Scientist: This site on a BRCT domain-containing protein from Neobacillus mixes greasy side chains with amides and charges, across strands, helices and loops. How does a nanobody cover the first kind without leaving the others short of partners?

The target is: MFDDNHTFFDKIIVFIGELQQLEIKTAMQKVVDLGGVIKSGVSSKTHYLVIGIQDKSLVCEDGLSTEGEKAYDLINKEINIKVINESQFMSLIGYL

The starting nanobody is: EVQLVESGGGLVQAGGSLRLSCVASGIPDGSGLRAWYRQPPGNERDWVATIFDGFTRYADSVKGRFTVSRDNAKNTLYLQMNSLEPEDTATYYCWDNQNDIWGQGTLVTVSS

The two are predicted to dock like this:
């Protein structure tokens, strides 16, 4: 179904918000099946940040969660974190 | 064959306005994270503004004066620059996060 040369192989992925087409647990299992590593928070070691639907009561002025703002701060320091939405994530795992 | 092409730069007097455009080609989905950076003459490249999925962020030095926006149908990123100051003089670059590519830059010169 998935092979060891997948884009997520040996990559650290963080999810924030809710996904509409998959339950978050299912999405995390797909990442693990592809050889990726799930972490709960963004760090300088993060490779991909998947942003789903965010609760507006929990986002900052710019519409990002605290973890989203942390990721953008790291990107501004030239740490290359790829920011993707659910549609892009679904394409990468072969559902689109 | 993914490309970003900036335009709209030029010479403008302090207090004036310019609108920069960045047209992307070879990127089928325009909803990813895009940003504007600028490099003043003789200085390092500085972050200016970021847009992702309609959400925007700005460097403190440009808040209230600059607005980033996006037209996904045209795969075009915009930077509206108002109340320009001489310190805004720089080459402005657009950047695509997903592909880690930069445009060629467009020069903005703000005279007093």
């Amino acid at each position: 179904m998935f092979d060891d040369n997948h884009t997520f192989f040996d990559k650290i992925i963080v999810f924030i918000g809710e996904l509409q087409q998959l339950e978050i647990k299912t999405a995390m299992q797909k990442v693990v099946d592809l050889g990726g590593v799930i972490k709960s928070g963004v760090s300088s070691k993060t490779h991909y940040l998947v942003i789903g639907i965010q609760d507006k009561s929990l986002v900052c002025e710019d519409g990002l969660s605290t973890e989203g703002e942390k990721a953008y701060d790291l990107i501004n320091k030239e740490i290359n974190i790829k920011v993707i939405n659910e549609s892009q994530f679904m394409s990468l795992i072969g559902y689109l | 064959e993914v490309q970003l092409v900036e335009s709209g730069g030029g010479l403008v007097q302090a207090g004036g306005s310019l609108r920069l455009s960045c047209v992307a080609s070879g990127i089928p989905d325009g909803s990813g994270l895009r940003a504007w950076y600028r490099q003043p003459p003789g200085n390092e490249r500085d972050w200016v503004a970021t847009i992702f999925d309609g959400f925007t962020r700005y460097a403190d030095s440009v808040k209230g004066r600059f607005t980033v926006s996006r037209d996904n149908a045209k795969n075009t990123l915009y930077l509206q620059m108002n109340s320009l100051e001489p310190e805004d003089t720089a080459t402005y670059y657009c950047w695509d996060n997903q592909n880690d590519i930069w445009g060629q830059g467009t020069l903005v010169t703000v005279s007093s």

Colleague: Every structure and binding outcome here is a computer prediction, not a measurement. Numbering runs sequentially along each chain, not by an antibody scheme. Residues are the nanobody's unless assigned to the target, and each step is compared with the working design, the best so far.

Scientist: R57 in CDR2 lies against target Y72 and forms salt bridges with target D62 and D73. Q98 in CDR3 hydrogen-bonds to target K82 and Q88. Could R57L/Q98A weaken the interaction?

Colleague: Yes, it likely does. No reliable bound arrangement emerges. Both edits remove polar groups, so either may be responsible. The starting sequence remains the working design.

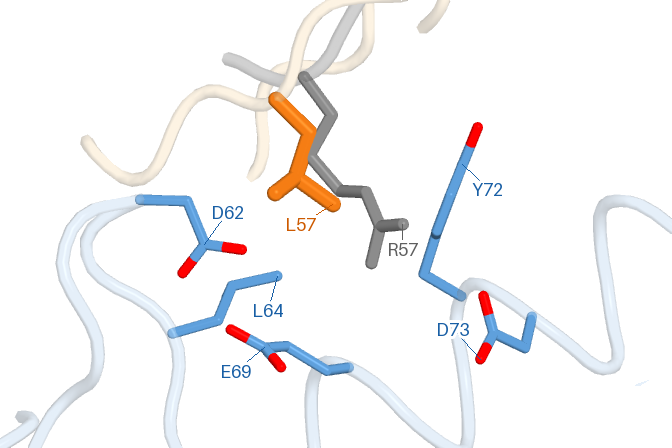
R57L near target D62, Y72 and D73, with the old side chain gray, the new one orange and target residues blue. In every panel, a dashed line is a polar contact in that particular model; the description keeps to bonds found in a majority of the models.

Scientist: In CDR1, D29 and G32 graze target Q88, and S31 hydrogen-bonds to target N85. F55 in CDR2 rests on target G63. Does binding get worse or better with D29W/S31N/G32R/F55R?

Colleague: Most likely neither, so it is set aside. W29 and R55 find no lasting partner, while N31 and R32 only skim the surface. A new salt bridge from R45 to target E78 may offset the lost contacts.

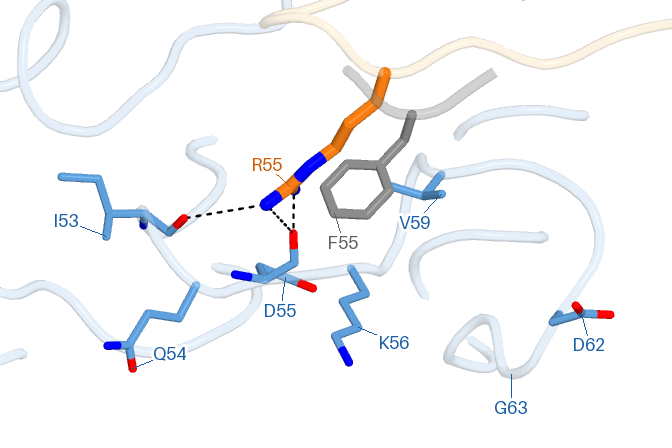
F55R near target V59, D62 and G63.

Scientist: Q98 bonds to target Q88 through its side chain and to target K82 through its backbone. Does Q98W lose affinity?

Colleague: No, it gains predicted affinity and joins the working design. W98 keeps the backbone bond and nestles against target Y48, K82, I84 and L92. Burying that largely hydrophobic patch under an indole probably outweighs the lost hydrogen bond.

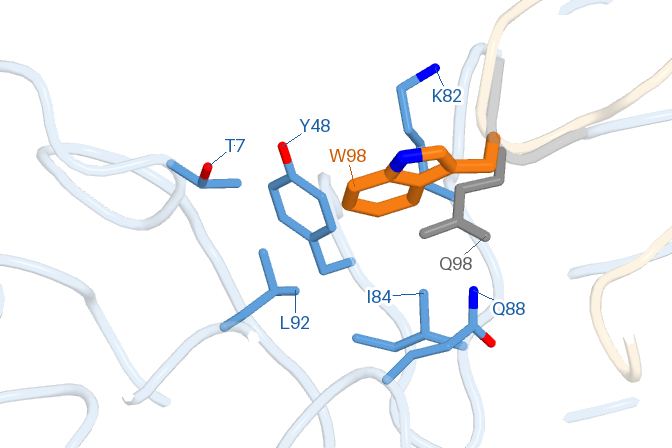
Q98W with target Y48, K82, I84 and L92.

Scientist: N97 in CDR3 hydrogen-bonds to the backbone of target I81 and V83, and its own backbone bonds to target K82. How does N97L compare with the working design?

Colleague: It is predicted to fall far short, with no credible pose. Leucine is similar in size but lacks the amide, so it probably leaves the target's backbone groups unpaired. N97 stays.

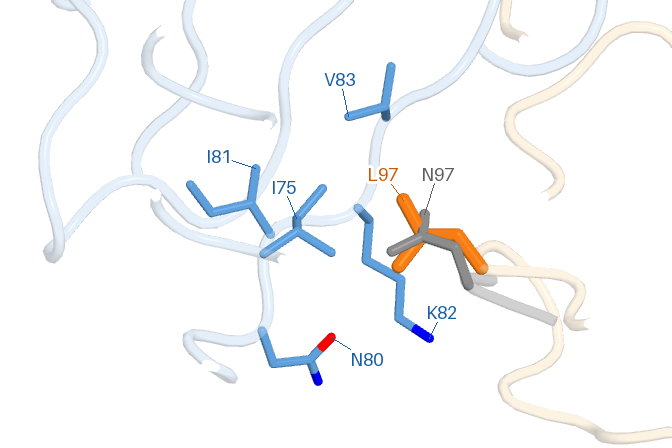
N97L beside target I81, K82 and V83.

Scientist: R57 now pairs with target D62 and E69 and touches target Y72, while W98 covers the patch around target I84. Characterise the effect of R57Y/W98D.

Colleague: Strongly unfavourable in the prediction, and it is dropped. The complex is too uncertain to read. Aspartate should suit that greasy patch poorly, though the edit at 57 may contribute.

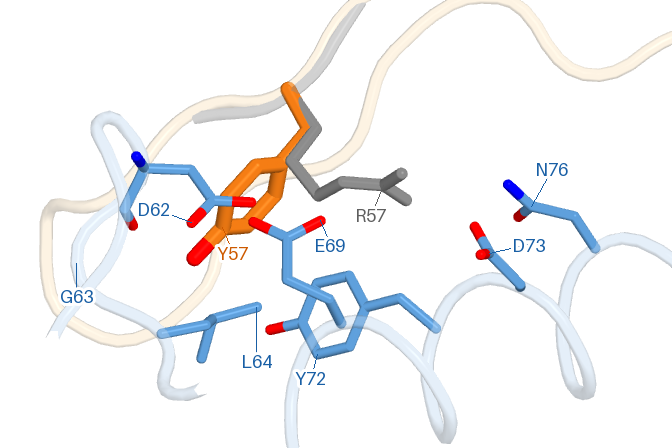
R57Y laid onto the earlier design's pose, near target D62, E69 and Y72.

Scientist: L33 in CDR1 sits against target Y72 and V83, and F55 against target G63. G32 brushes target Q88, and D53 in CDR2 brushes target N85. Could G32N/L33R/D53E/F55R weaken the interaction?

Colleague: Yes, it likely weakens it greatly, so none is kept. R33 bonds to the backbone of target I75, E78 and I81, N32 to target Q88 and E53 to target N85, while R55 meets target L64. But W95 moves from target I75 to I79. Putting a charge into leucine's hydrophobic seat may cost more than those bonds repay.

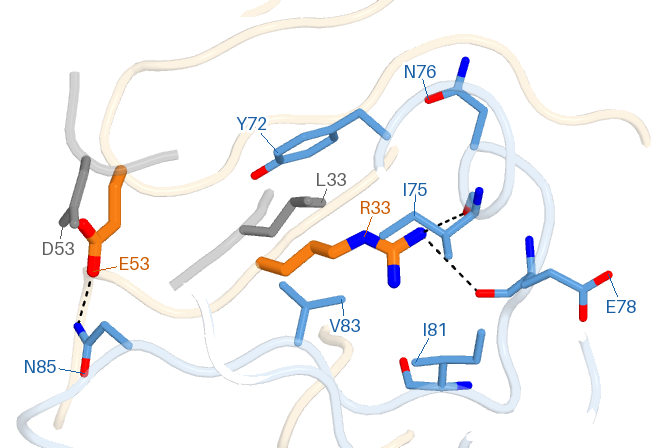
L33R and D53E with target Y72, I75, V83 and N85.

Scientist: S31 hydrogen-bonds to target N85, and T50 in CDR2 touches target Y72. Does binding get worse or better with S31D/T50R?

Colleague: Better, most likely, and both edits carry forward. D31 only grazes target N85, and R50 lies against target Y72, which R57 leaves. Arginine can sit well on an aromatic ring, but the contacts don't clearly explain the gain.

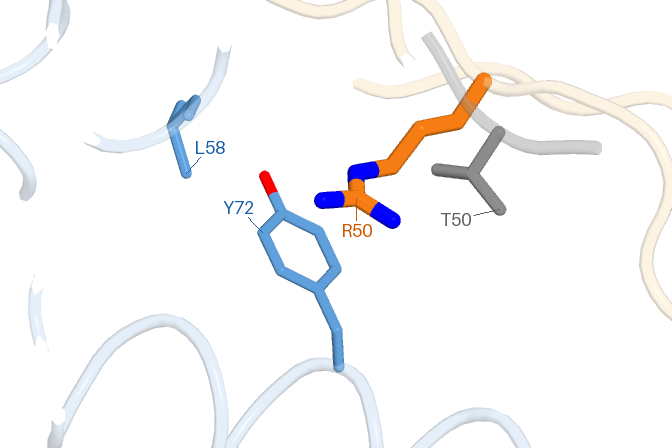
T50R near target L58 and Y72.

Scientist: R50 touches target Y72, and F52 in CDR2 spans target I51, V83, I84 and N85. F55 now meets target V59, and D100 in CDR3 meets target N80. Does R50T/F52I/F55I/D100R lose affinity?

Colleague: Yes, predicted affinity is lost, and the working design stands. The pose shifts, T50 merely brushes target N76, I52 reaches only target V83 and I84, and I55 has no stable contact. R100 bonds to the backbone of target N80 but approaches target K82. Reduced hydrophobic cover and repulsion between like charges are both plausible causes.

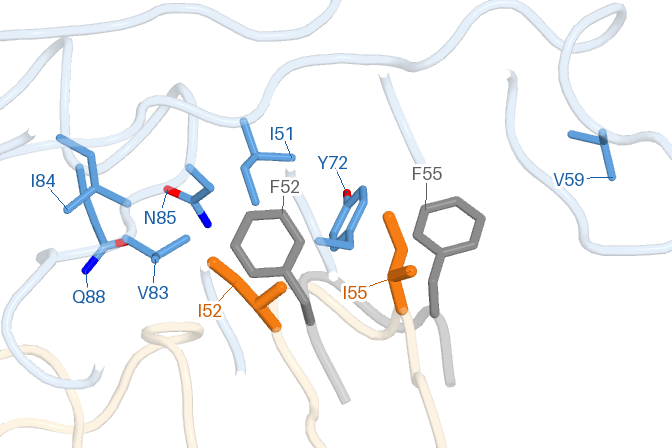
F52I and F55I with target I51, V59, V83 and I84.

Scientist: G32 skims target Q88, F55 rests on target V59, and R57 forms a salt bridge with target E69. How does G32N/F55I/R57P compare?

Colleague: It is predicted to outperform the working design and replaces it. N32 hydrogen-bonds to target Q88, which D31 now also touches, while I55 and P57 only brush the target's D62 loop. The new bond or a stiffer CDR2 might help. Evidently the design can do without arginine at 57.

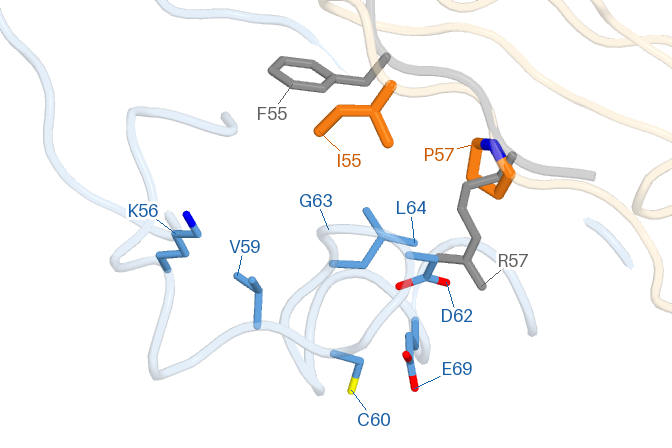
R57P and F55I near target D62, G63 and E69.

Scientist: D31 touches target Q88, L33 target Y72 and V83, and F52 target I51 and V83 through N85. I55 skims target D62 and G63. Characterise the effect of D31E/L33V/F52R/I55L.

Colleague: Very unfavourable: predicted binding suffers badly, and it is discarded. V33 and L55 keep their predecessors' contacts, and E31 adds a bond to target N85. R52 retains only target I51, making the lost phenyl ring the leading suspect.

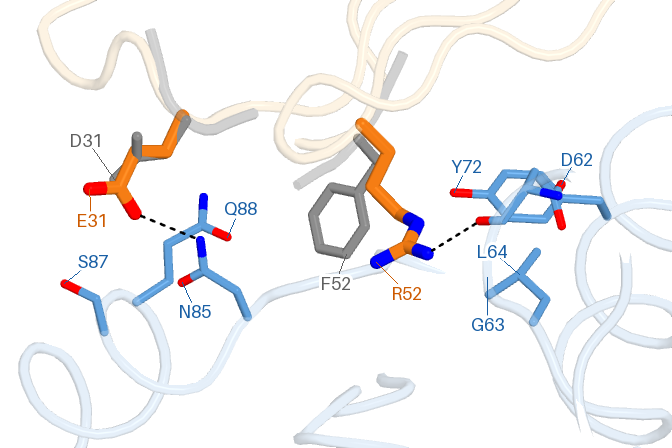
F52R and D31E with target Y72, N85 and Q88.

Scientist: I55 grazes target D62 and G63, and D100 hydrogen-bonds to target N80. Could I55V/D100H weaken the interaction?

Colleague: Unlikely; it should stay similar, so nothing is adopted. V55 loses steady contact and H100 hardly reaches target N80, suggesting that these peripheral contacts contribute little.

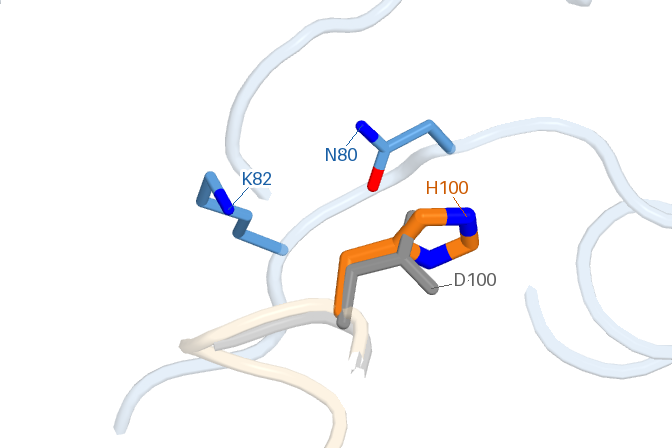
D100H near target N80 and K82.

Scientist: R50 lies on target Y72, and D100 bonds to target N80. Does binding get worse or better with R50T/D100Q?

Colleague: Most likely neither, and the working design holds. T50 keeps target Y72 and bonds to target N76, Q100 bonds to the backbone of target I79, and W95 loses target I75. Gains and losses may cancel.

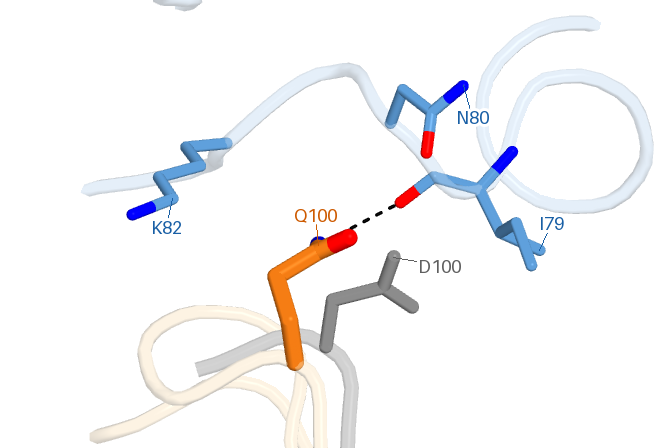
D100Q with target I79, N80 and K82.

Scientist: R34 in CDR1, T56 in CDR2 and N99 in CDR3 have no lasting target contact, while D100 bonds to target N80. Does R34L/T56I/N99Y/D100Q lose affinity?

Colleague: No, it gains predicted affinity, and all four edits are kept. L34, I56 and Y99 also stay off the target, Q100 rests against target N80, and R50 gains a salt bridge to target D62. The effect may be indirect, through loop shape, and no one edit can take the credit.

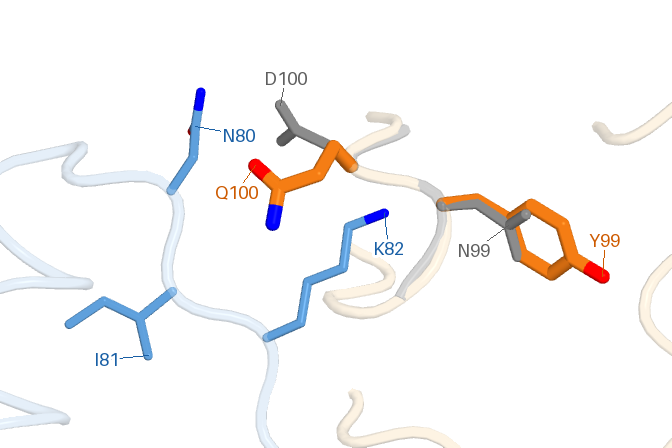
D100Q and N99Y near target N80, I81 and K82.

Scientist: Neither P28 nor G30 in CDR1 steadily touches the target. How does P28T/G30K compare?

Colleague: It matches the working design closely in the prediction and is not retained. T28 and K30 find no partners either. R50 and P57 lose contact with target D62, which argues against that new salt bridge being decisive.

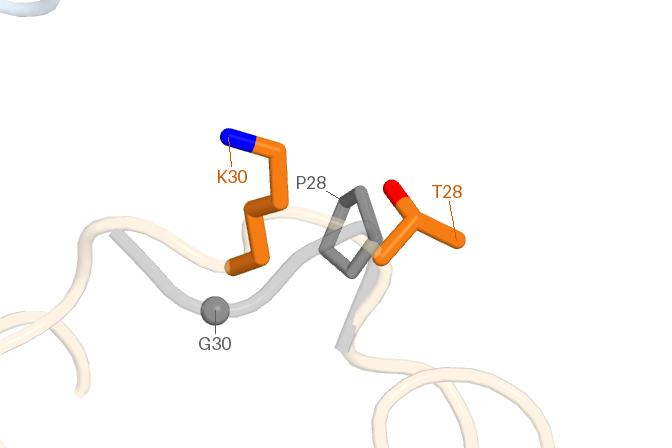
P28T and G30K, with no target residue close enough to draw.

Scientist: D31 touches target Q88, R50 engages target D62 and Y72, D53 bonds to target N85, and P57 rests on target D62. Characterise the effect of D31Y/R50F/D53L/P57L.

Colleague: Highly unfavourable, as modelled, and it goes no further. No dependable pose remains. Three charged residues become uncharged and largely greasy beside polar target groups, which may be the trouble, though losing proline could also matter.

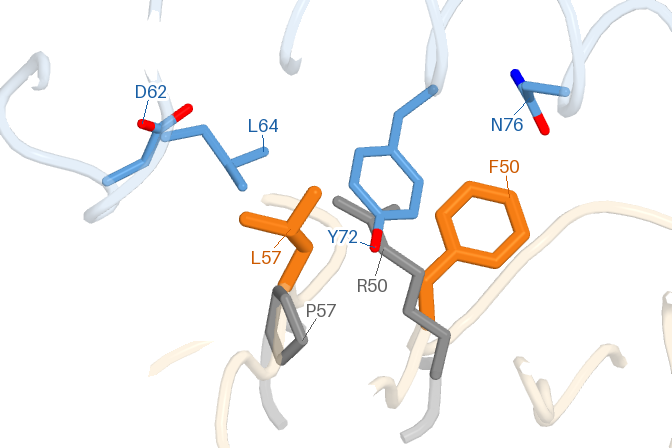
R50F and P57L near target D62, L64 and Y72.

Scientist: L33 and F52 flank target V83, also covering target Y72 and I51 respectively. I55 and P57 sit by target D62. Could L33I/F52S/I55M/P57L weaken the interaction?

Colleague: Yes, it likely weakens it severely, so it is left out. The binder finds no convincing placement. Serine probably cannot cover what phenylalanine does, although the accompanying edits prevent a firm attribution.

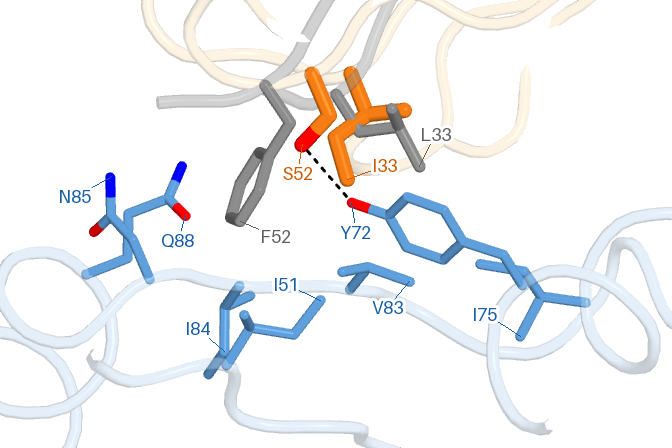
F52S and L33I with target I51, Y72, V83 and I84.

Scientist: D31 and N32 engage target Q88, F52 spans target I51 and V83 through N85, and D53 bonds to target N85. Does binding get worse or better with D31N/N32G/F52L/D53I?

Colleague: Much worse, most likely, and nothing carries forward. N31 bonds to target N85 through its backbone, but G32 and I53 lose their predecessors' hydrogen bonds, and L52 touches only target I51. Hydrophobicity alone may not suffice at 52; the broad, flat ring seems to matter.

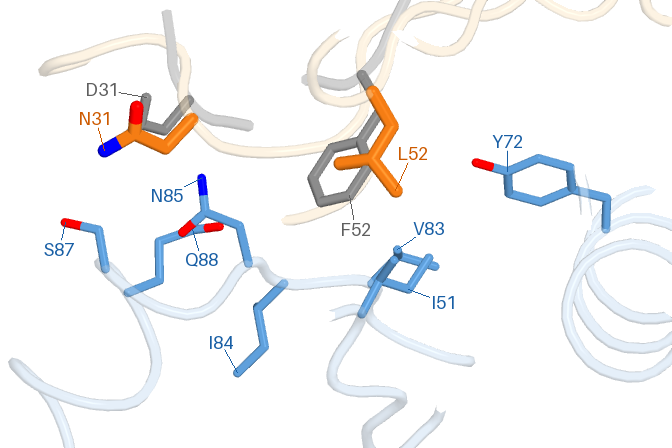
F52L and D31N with target I51, V83, N85 and Q88.

Scientist: P28 in CDR1 and G54 in CDR2 have no persistent target contact. Does P28T/G54S lose affinity?

Colleague: Yes, predicted affinity is lost, and it is not adopted. Neither new residue engages the target, so contacts don't explain this. P28T is tolerated alongside G30K, which hints that the CDR2 turn prefers glycine's backbone freedom.

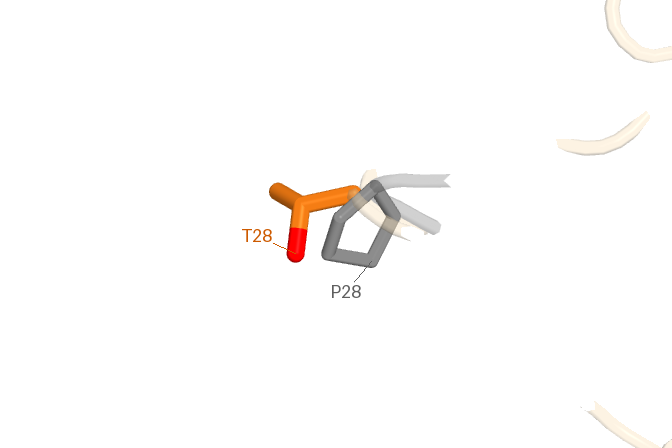
P28T, with no target residue near enough to show.

Scientist: Which design comes out best overall?

Colleague: The one carrying S31D/G32N/R34L/T50R/F55I/T56I/R57P/Q98W/N99Y/D100Q, predicted to bind far better than the start, with a confidently modelled interface.

Its sequence is: EVQLVESGGGLVQAGGSLRLSCVASGIPDGDNLLAWYRQPPGNERDWVARIFDGIIPYADSVKGRFTVSRDNAKNTLYLQMNSLEPEDTATYYCWDNWYQIWGQGTLVTVSS

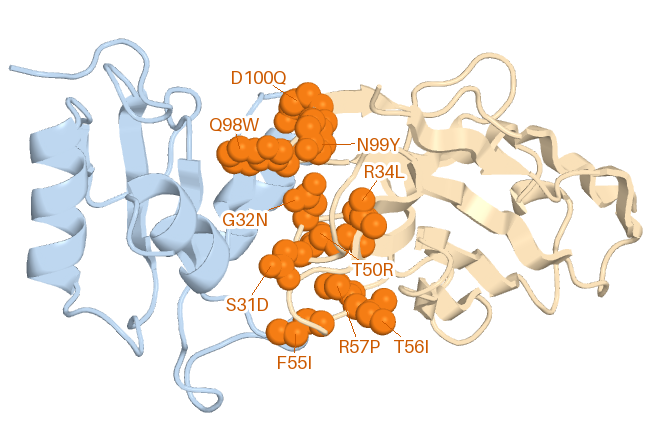
The whole final complex, target pale blue and binder pale orange, with side chains that differ from the start as orange spheres.

Scientist: What does this target want from a binder?

Colleague: The predictions favour hydrophobic cover around a polar anchor. The clearest evidence, from single edits, supports tryptophan at 98 against target Y48, K82, I84 and L92, and asparagine at 97 bonding to the backbone of target I81 and V83. Combined edits suggest keeping F52 over target I51, V83 and I84, and L33 against target Y72 and V83.

Around that centre, the predictions lean toward polar partners: N32 for target Q88, D53 for target N85, and R50 near target D62 and Y72. Positions 55 and 100 are more forgiving, and 57 accepts proline. They argue against a greasy residue at 97 and, less firmly, against charges at 33, 52 or 98, a smaller side chain at 52, and replacing G54.